# Reading a minibinder interface, mutant by mutant

A histidine stands on a β-strand of the target, a STAS/SEC14 domain-containing protein from Pontibacter, offering a hydrogen-bonding partner beside a glutamate. Nearby lie a patch of valine, leucine and tyrosine side chains and an acidic C-terminal stretch.

The target sequence is: MDTLVEGVHEYRNSFLHVVIDDGARLLYSEWTRQPTRAEYRQAAGIFAAFLNENGILYWIQDTSVLQEIAATDMRWVLEELIPLADKSCLKKIARITCNKANIELFKEMVRIAKAEYKLSIEVRQFKSYREAAEWVEGISDADE

The starting binder, a helical design of 64 residues, is: MLTKEDKERIAGIVENIYKKYLRLKKKGVSDEETEKFVLRKLAFYANVVNLELDDFIEEFKKRV

This is the structural model for those sequences.
């Protein structure tokens, strides 16, 4: 993991780009291409490591390049991540999704997970980075 | 090298950072902490959108 400036770090491999702002407890991740099935599942371990090591409060997950994800693969990844995320400091997950099938599948998986794990994490989907960032780090009158 | 679209993206991001900067100054946060905050956010968003940090810094300086 490379340091961009004090408190801001970057990780890249062939299919993921991750940026962390330590001061904000913010993790940004994006898929940089369509991963293989094995790479998609491998990413769960990568995300788990970053969430655990950095005390992340907010996660912006850009999945806009992903084509339709098989339900079995998404379920596998969520079953690996949700227990860890639920026990973490994580408060908000903003998922950027452009594929309609993936939007509906993820919505259903989150509904099931919230029933099973009683998650307090706020999870929302957006079609743009701007909207996701505004929700996670937005200028809100509630901060006054 | 910057397109009109890139300039607009930089300006929008920098405006949001500037609004937070103003709130920190109003709350009495030190200059040192405020400057660190700004630099972290400029670096973070420049990297996220694959644009140069220097272009973000240049745009931010127009407001201060």
């Amino acid at each position: 993991m490379d340091t961009l400036v004090e408190g801001v770090h970057e990780y890249r491999n062939s299919f993921l780009h991750v940026v962390i702002d330590d001061g904000a407890r913010l993790l940004y991740s994006e898929w940089t291409r369509q991963p293989t099935r094995a790479e998609y599942r491998q990413a769960a371990g990568i995300f788990a490591a970053f969430l655990n090591e950095n005390g992340i409060l907010y996660w912006i997950q850009d999945t806009s390049v992903l084509q339709e994800i098989a339900a079995t693969d998404m379920r596998w990844v969520l079953e690996e991540l949700i227990p860890l995320a639920d026990k973490s400091c994580l408060k908000k997950i903003a998922r950027i999704t452009c594929n309609k099938a993936n939007i509906e599948l993820f919505k259903e998986m989150v509904r099931i997970a919230k029933a099973e794990y009683k998650l307090s994490i706020e999870v929302r989907q957006f079609k743009s980075y701007r909207e996701a960032a505004e929700w996670v780090e937005g200028i809100s009158d509630a901060d006054e | 090298m910057l397109t009109k679209e890139d300039k607009e993206r930089i300006a929008g991001i920098v405006e949001n950072i500037y609004k937070k900067y103003l709130r920190l100054k109003k709350k009495g946060v030190s200059d040192e902490e405020t400057e660190k905050f700004v630099l972290r956010k400029l670096a973070f968003y420049a990297n996220v959108v694959n644009l140069e940090l220097d272009d973000f810094i240049e745009e931010f300086k127009k407001r201060v």

Every structure and binding effect described here is inferred by computation, and none has been measured.

The binder's second helix supplies most of the starting contacts, running across the target's strands from Asp21 to that histidine, His17. Its first helix lies near the acidic stretch. Each mutant is made from, and compared with, the parent sequence, meaning the best design so far.

## 1. R23K and L39S

Binder Arg23, on the first helix, grazes target Ser140, Asp143 and Glu144, while Leu39, on the second, rests against target Val5. What do R23K and L39S do?

The mutant is about level by the score, and the parent sequence stays. The lysine brushes target Ser140 and Asp141, and the serine only just reaches Val5. The leucine's packing appears dispensable in this setting.

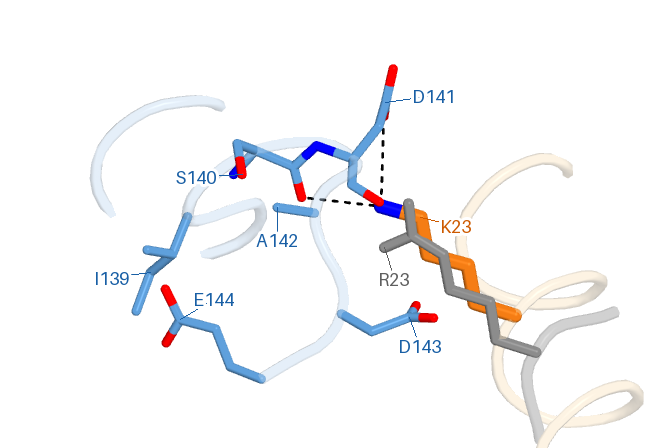
R23K is shown near target Ser140, Asp141, Asp143 and Glu144, with the old side chain gray, the new one orange and target residues blue. Here and below, any dashes link polar atoms that lie close in one sampled model; a bond that most other predictions lack is treated as absent in the text.

## 2. K41R and V48W

On the binder's second helix, Lys41 forms salt bridges with target Asp21 and Glu137, and Val48 sits against target Val19, Tyr28 and Tyr129. How does K41R with V48W fare?

It is far inferior by the score and is dropped. No reliable binding arrangement emerges. Arginine keeps the charge, so crowding by the much larger tryptophan is a plausible cause, though the effects are not separated.

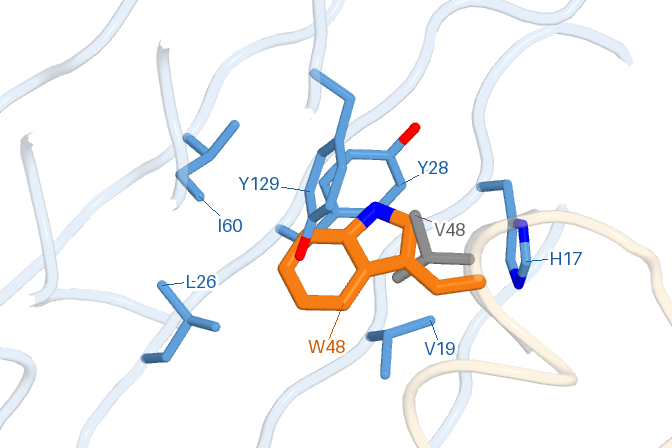
V48W is shown among target Val19, Leu26, Tyr28 and Tyr129.

## 3. L39M and N47P

Binder Asn47, late in the second helix, touches target Leu4 and hydrogen-bonds to target Glu10 and His17. What follows when N47P joins L39M, at the contact with target Val5?

By the score, the result is inferior, and its placement on the target is uncertain. Proline cannot make those side-chain hydrogen bonds and tends to disturb helices, which may explain the decline.

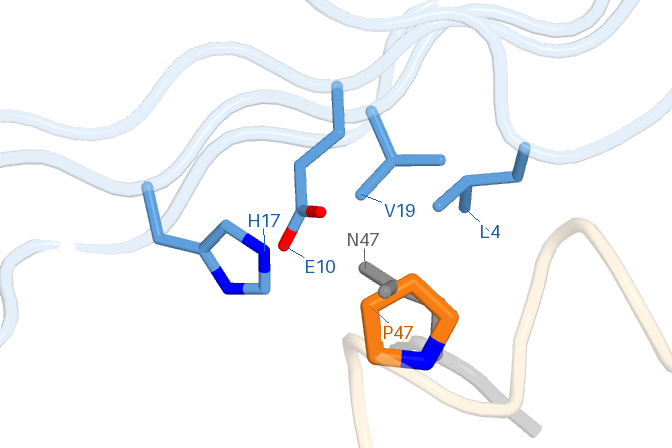
N47P appears beside target Leu4, Glu10, His17 and Val19.

## 4. I13A and K20R

In the binder's first helix, Ile13 has no lasting target contact, and Lys20 lies against target Glu137 and Ile139. What comes of I13A with K20R?

This mutant is superior by the score and becomes the parent sequence. Binder Arg20 forms a salt bridge with Glu137, and binder Asn47 gains contact with target Val19. The charge pair may help, but Ala13, though still off the interface, could also matter by changing how the helices settle.

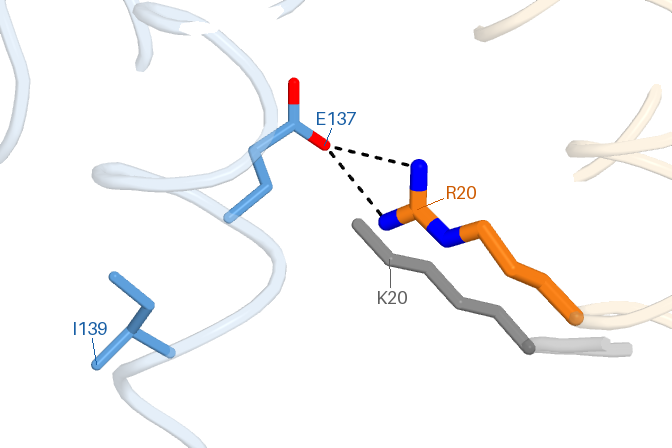
K20R is shown with target Glu137 and Ile139.

## 5. K41Y and Y45L

Binder Lys41 pairs with target Asp21 and Glu137, and a helical turn later Tyr45 leans on target Tyr129. How does the design respond to K41Y and Y45L?

The score rates it far inferior, and no dependable pose is predicted. Removing a positive charge between two carboxylates could be costly, as could losing the aromatic contact. Neither mutation is kept.

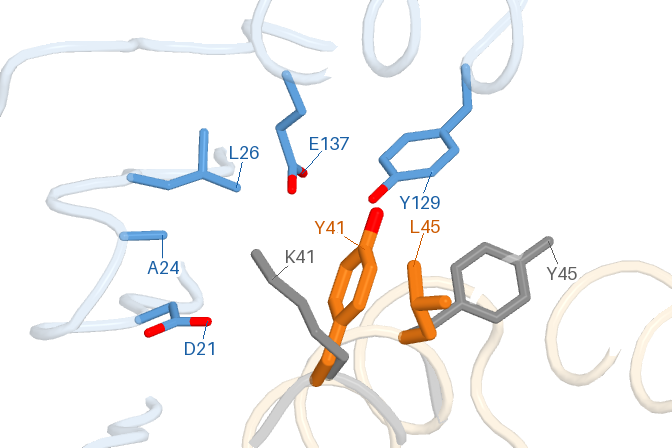
K41Y and Y45L are overlaid on the parent pose near target Asp21, Tyr129 and Glu137.

## 6. L39W and L53M

Target Val5 meets binder Leu39 and, faintly, Leu53 of the binder's third helix. What happens with L39W and L53M?

The pair proves far inferior by the score. Met53 settles against Val5, but Trp39 hardly reaches it. Although contacts appear with target Ile139 and Gly23, binder Asn47 loses its hydrogen bonds to target Glu10 and His17. Added bulk may shift the helix enough to spoil this polar fit.

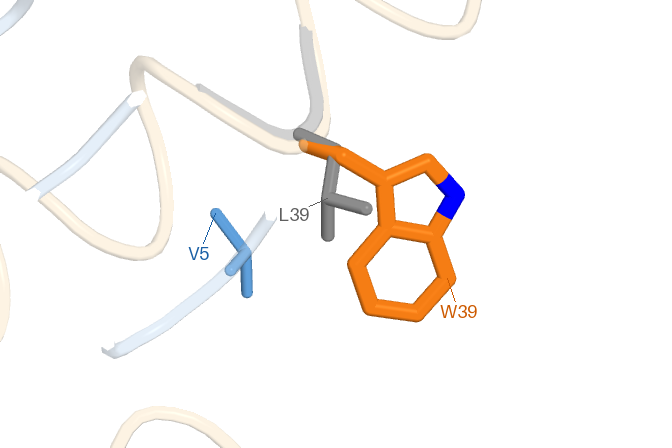
L39W is shown next to target Val5.

## 7. R20N and L39F

Binder Arg20 holds a salt bridge to target Glu137, while binder Leu39 covers target Val5. Where do R20N and L39F leave the design?

They leave it far inferior by the score, without a trustworthy pose. Neutral asparagine cannot make the salt bridge, and a rigid phenyl ring may fit poorly by Val5. Either could be responsible.

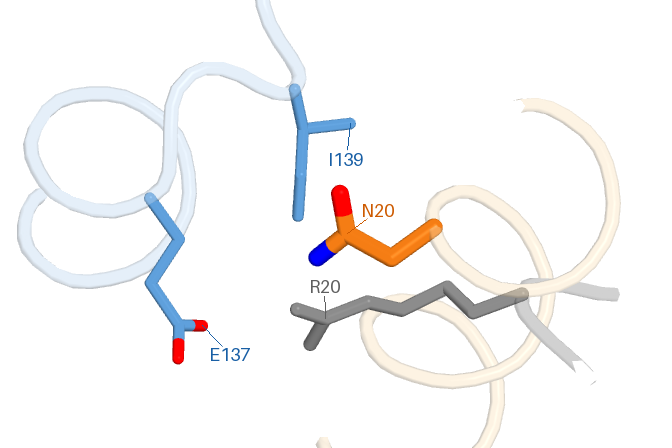
R20N appears with target Glu137 and Ile139.

## 8. R20H and N47Q

Binder Arg20 pairs with target Glu137, and binder Asn47 bonds to target Glu10 and His17 while touching Leu4 and Val19. What is the effect of R20H with N47Q?

The mutant is far inferior by the score, and its contacts cannot be assigned with confidence. Histidine is mostly uncharged at neutral pH, and glutamine's extra methylene may carry its amide past its partners.

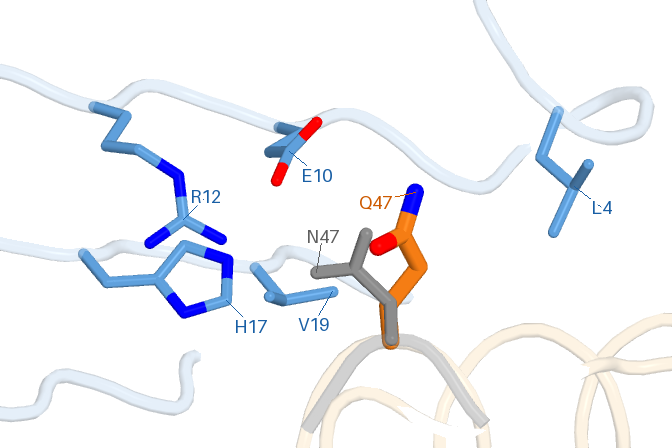
N47Q is shown near target Glu10, Arg12, His17 and Val19.

## 9. R20K and N47S

The same binder residues change again: Arg20, facing target Glu137, and Asn47, facing target Glu10 and His17. How do R20K and N47S compare?

This combination is far superior by the score and becomes the parent sequence, with Ala13 retained. Lys20 keeps the salt bridge. Ser47 bonds to both Glu10 and His17 and touches target Val19, while binder Arg23 gains a salt bridge with target Glu144.

A short hydroxyl side chain may let the helix seat better while satisfying the same partners. Since position 20 simply returns to its starting residue, serine is the likelier contributor, but it is not tested alone.

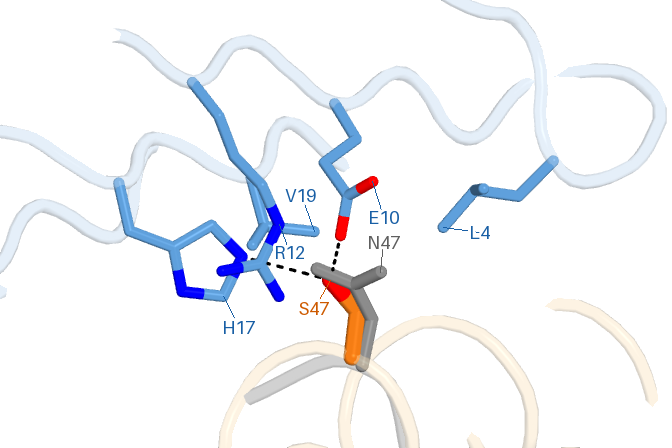
N47S is shown near target Leu4, Glu10, His17 and Val19.

## 10. R40K and S47V

Binder Arg40 lies along target Gly7 and Val8 and pairs with target Asp21, while binder Ser47 bonds to target Glu10 and His17. What do R40K and S47V bring?

By the score the mutant is far inferior, and it has no well-defined pose. Valine lacks the hydroxyl, and lysine, despite its charge, may not reproduce arginine's reach and flat packing surface.

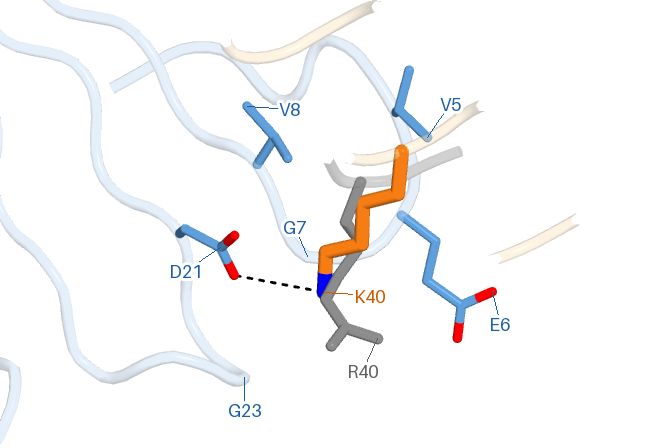
R40K appears beside target Gly7, Val8 and Asp21.

## 11. R23K and S47E

Binder Arg23 now forms salt bridges with target Asp141 and Glu144. What if R23K accompanies S47E, at the serine that bonds to target Glu10 and His17?

The outcome is inferior by the score. Lys23 makes no lasting contact. Glu47 bonds to His17 and pairs with target Arg12, but it sits close to the negative Glu10, and binder Asn50 loses its hydrogen bond to Arg12. Repulsion and the lost interactions probably outweigh the new salt bridge.

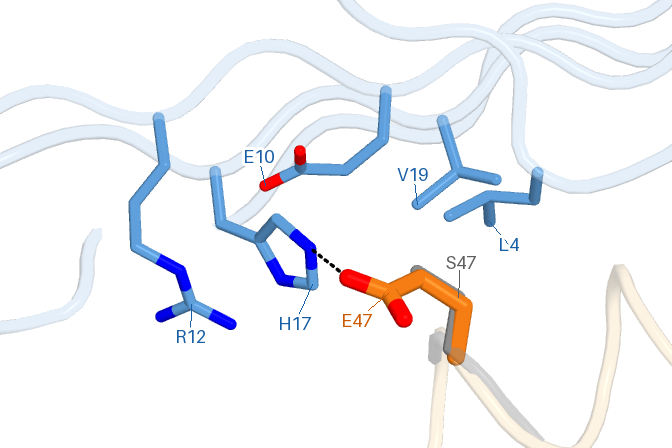
S47E is shown among target Glu10, Arg12 and His17.

## 12. S47G and V48A

Binder Ser47 engages target Glu10, His17 and Val19, and its neighbour Val48 nestles against target Tyr28 and Tyr129. How do S47G and V48A turn out?

They are far inferior by the score, with no reliable placement. Together they remove a hydroxyl and hydrophobic surface, and glycine can loosen a helix. Small size alone seems insufficient here.

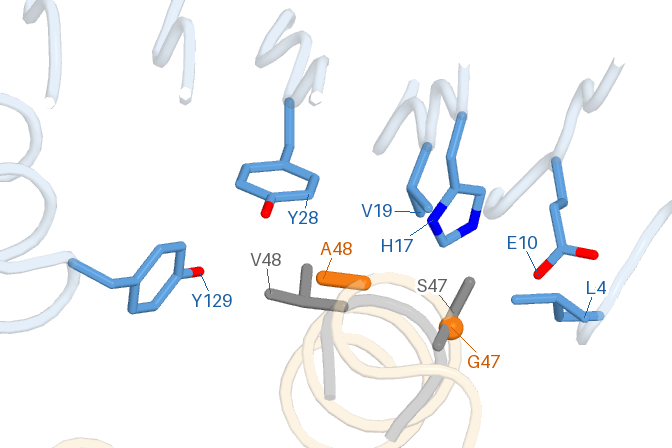
S47G and V48A appear with target Glu10, His17, Tyr28 and Tyr129.

## 13. V48Y and L53A

Binder Val48 contacts target Tyr28 and Tyr129, and binder Leu53 skims target Val5. What results from V48Y and L53A?

The score places this mutant as far inferior. Tyr48 still meets both tyrosines, and binder Lys41 gains a salt bridge with target Glu137, but Ala53 is out of contact and binder Leu39 no longer rests on Val5. The larger ring may displace the helix, or trimming Leu53 may weaken its support.

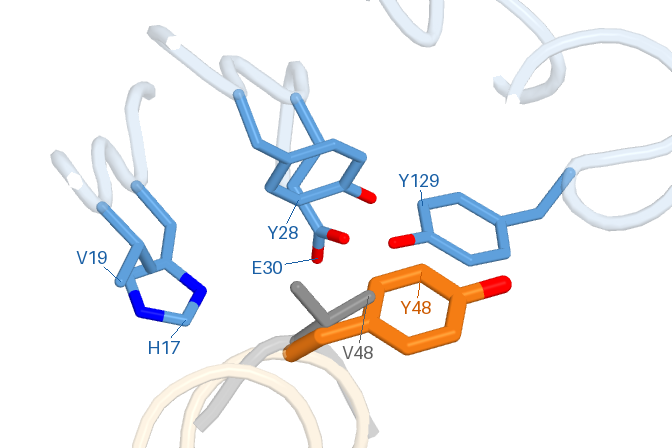
V48Y is shown near target Val19, Tyr28, Glu30 and Tyr129.

## 14. F44M and Y45F

Binder Phe44 lies at the centre of the site, across target Val19, Ile20, Asp21, Leu26 and Tyr28. Binder Tyr45 touches target Tyr129. How does F44M with Y45F perform?

It is far inferior by the score, even though binder Lys41 gains a salt bridge with target Glu137. Phe45 preserves the Tyr129 contact, whereas Met44 loses Ile20 and Asp21. A flexible chain probably covers this patch less well than a broad ring.

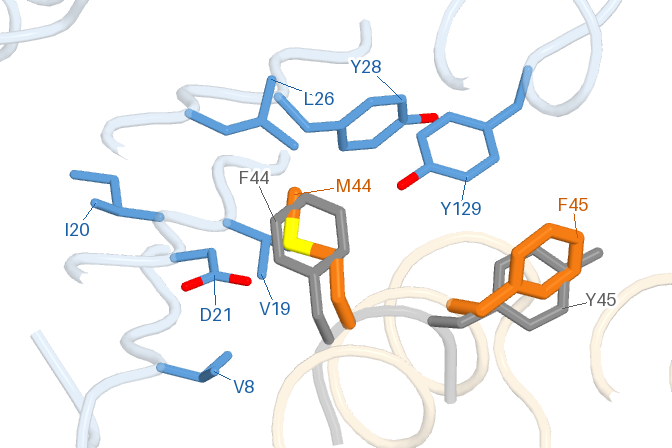
F44M and Y45F are shown with target Val19, Ile20, Asp21, Leu26, Tyr28 and Tyr129.

## 15. R40Y and V48Q

Binder Arg40 spans target Gly7, Val8 and Asp21, and binder Val48 meets target Tyr28 and Tyr129. What do R40Y and V48Q produce?

They produce a design far inferior by the score, whose pose is unresolved. Tyrosine cannot form the Asp21 salt bridge, and glutamine puts a polar amide at a hydrophobic contact, so both may contribute.

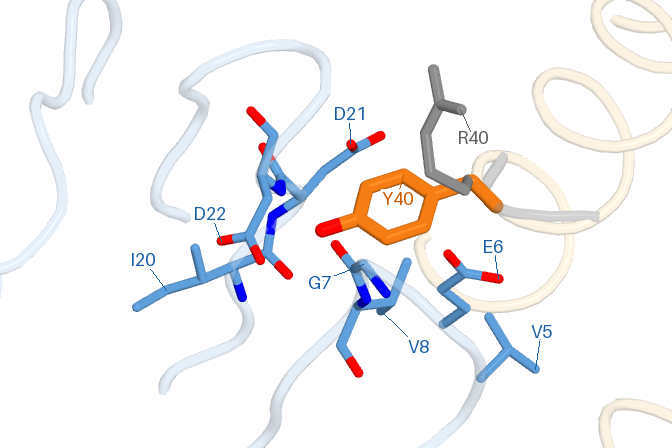
R40Y is overlaid on the parent pose near target Gly7, Val8 and Asp21.

## 16. K27R and Y45F

Lys27, on the binder's first helix, only brushes target Asp143. What happens when K27R is paired with Y45F, opposite target Tyr129?

The score is essentially unchanged, so the parent sequence stands. Arg27 loosely skirts target residues Asp141 through Glu144, and Phe45 stays against Tyr129. The tyrosine hydroxyl appears unnecessary, which points toward F44M as the main liability in mutant 14.

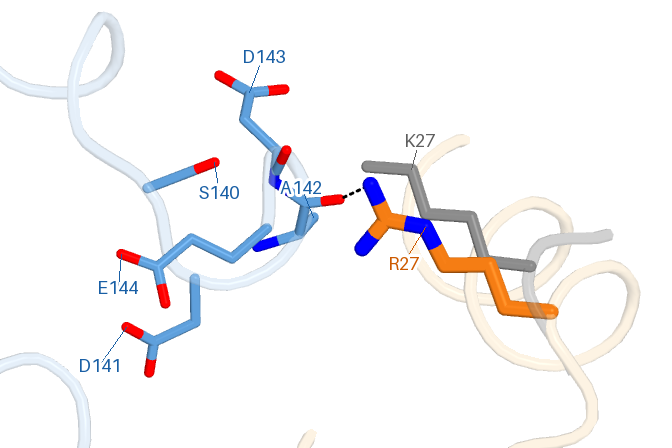
K27R appears beside target Asp141, Ala142, Asp143 and Glu144.

## 17. A43K and S47L

Binder Ala43 sits against target Val5, one turn from the serine that bonds to target Glu10 and His17. How do A43K and S47L affect the design?

The mutant comes out inferior by the score. Lys43 reaches target Val5 and Val8, and Leu47 touches target Glu10 and Val19 without hydrogen bonds. Binder Leu39 also loses Val5. Extra packing, including binder Arg40 on target Gly23 and binder Val48 on Val19, apparently fails to compensate.

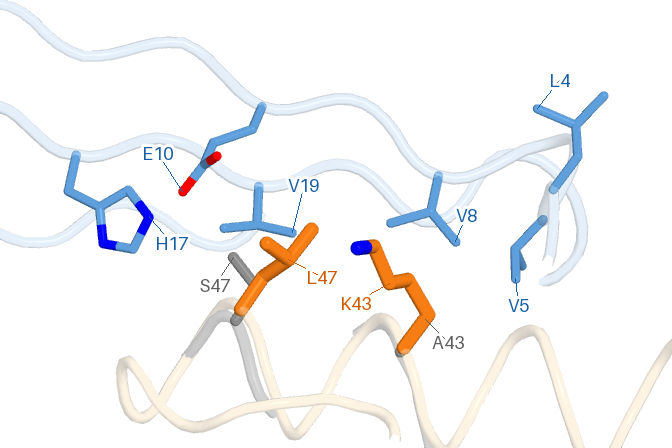
A43K and S47L are shown with target Val5, Val8, Glu10, His17 and Val19.

## 18. F44W and S47N

Binder Phe44 covers the patch around target Val19, Leu26 and Tyr28, and binder Ser47 bonds to target Glu10 and His17. What follows from F44W and S47N?

By the score, the pair is far inferior, and no convincing pose forms. Asparagine is compatible with the interface in earlier designs, so the indole may be too large, although giving up serine could add to the loss.

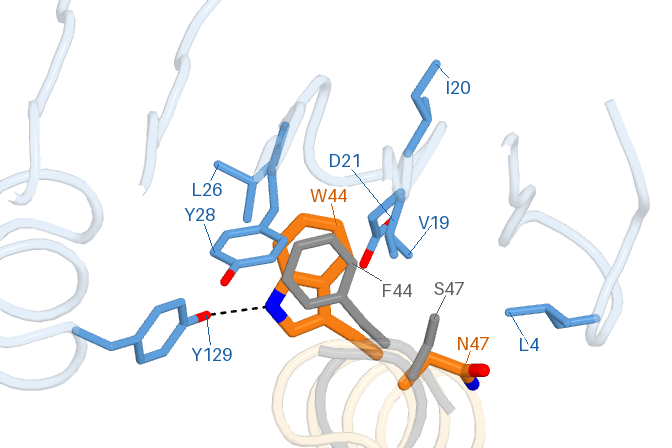
F44W and S47N appear near target Val19, Asp21, Leu26 and Tyr28.

## 19. T34I and R63Y

Neither Thr34 in the binder's second helix nor Arg63 in its third has a persistent target contact. What do T34I and R63Y change?

The mutant roughly ties with the parent sequence by the score and is not adopted. Both new side chains also stay off the interface, which likely explains the indifference.

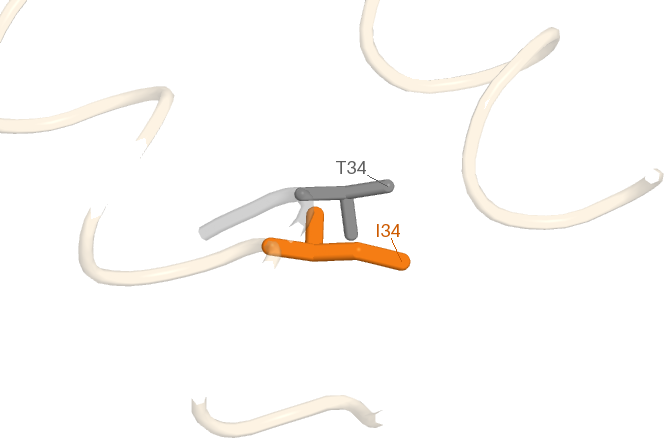
T34I is shown with no target residue close enough to draw.

## What this target wants

The best design overall is mutant 9, far superior to the start by the score and confidently modelled at the interface. Its net mutations are I13A and N47S.

Its sequence is: MLTKEDKERIAGAVENIYKKYLRLKKKGVSDEETEKFVLRKLAFYASVVNLELDDFIEEFKKRV

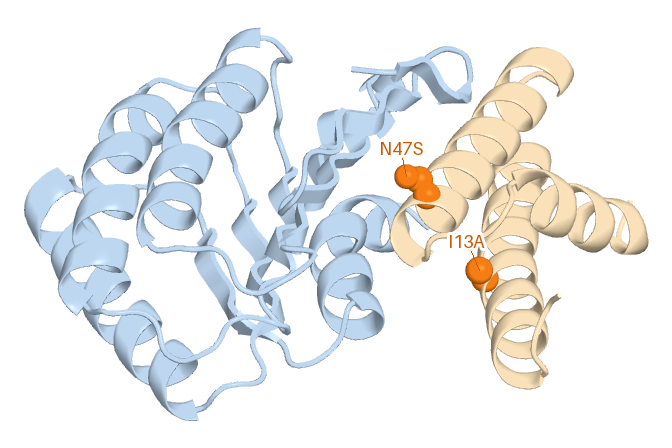
The final complex shows the target in pale blue and the binder in pale orange, with the I13A and N47S side chains as orange spheres.

The predictions favor a binder helix with a closely fitted hydrophobic centre: phenylalanine at 44 over target Val19, Leu26 and Tyr28, an aromatic ring at 45 against target Tyr129, and compact valine at 48 against both tyrosines. Beside these, they favor serine at 47, small yet able to hydrogen-bond to target Glu10 and His17, with binder Asn50 reaching target Arg12.

Around this centre, positive binder residues match target carboxylates: Arg40 and Lys41 pair with Asp21, Lys20 with Glu137, and Arg23 with Asp141 and Glu144. Binder positions 27, 34 and 63 appear to tolerate the changes tried.

Because the mutations come in pairs, rules for single positions remain inferences. With that caution, predicted binding favors keeping the positive charges, avoiding aromatic bulk at binder position 39, preserving side-chain size and shape at 44 and 48, and keeping nonpolar, acidic, long or helix-breaking residues out of 47.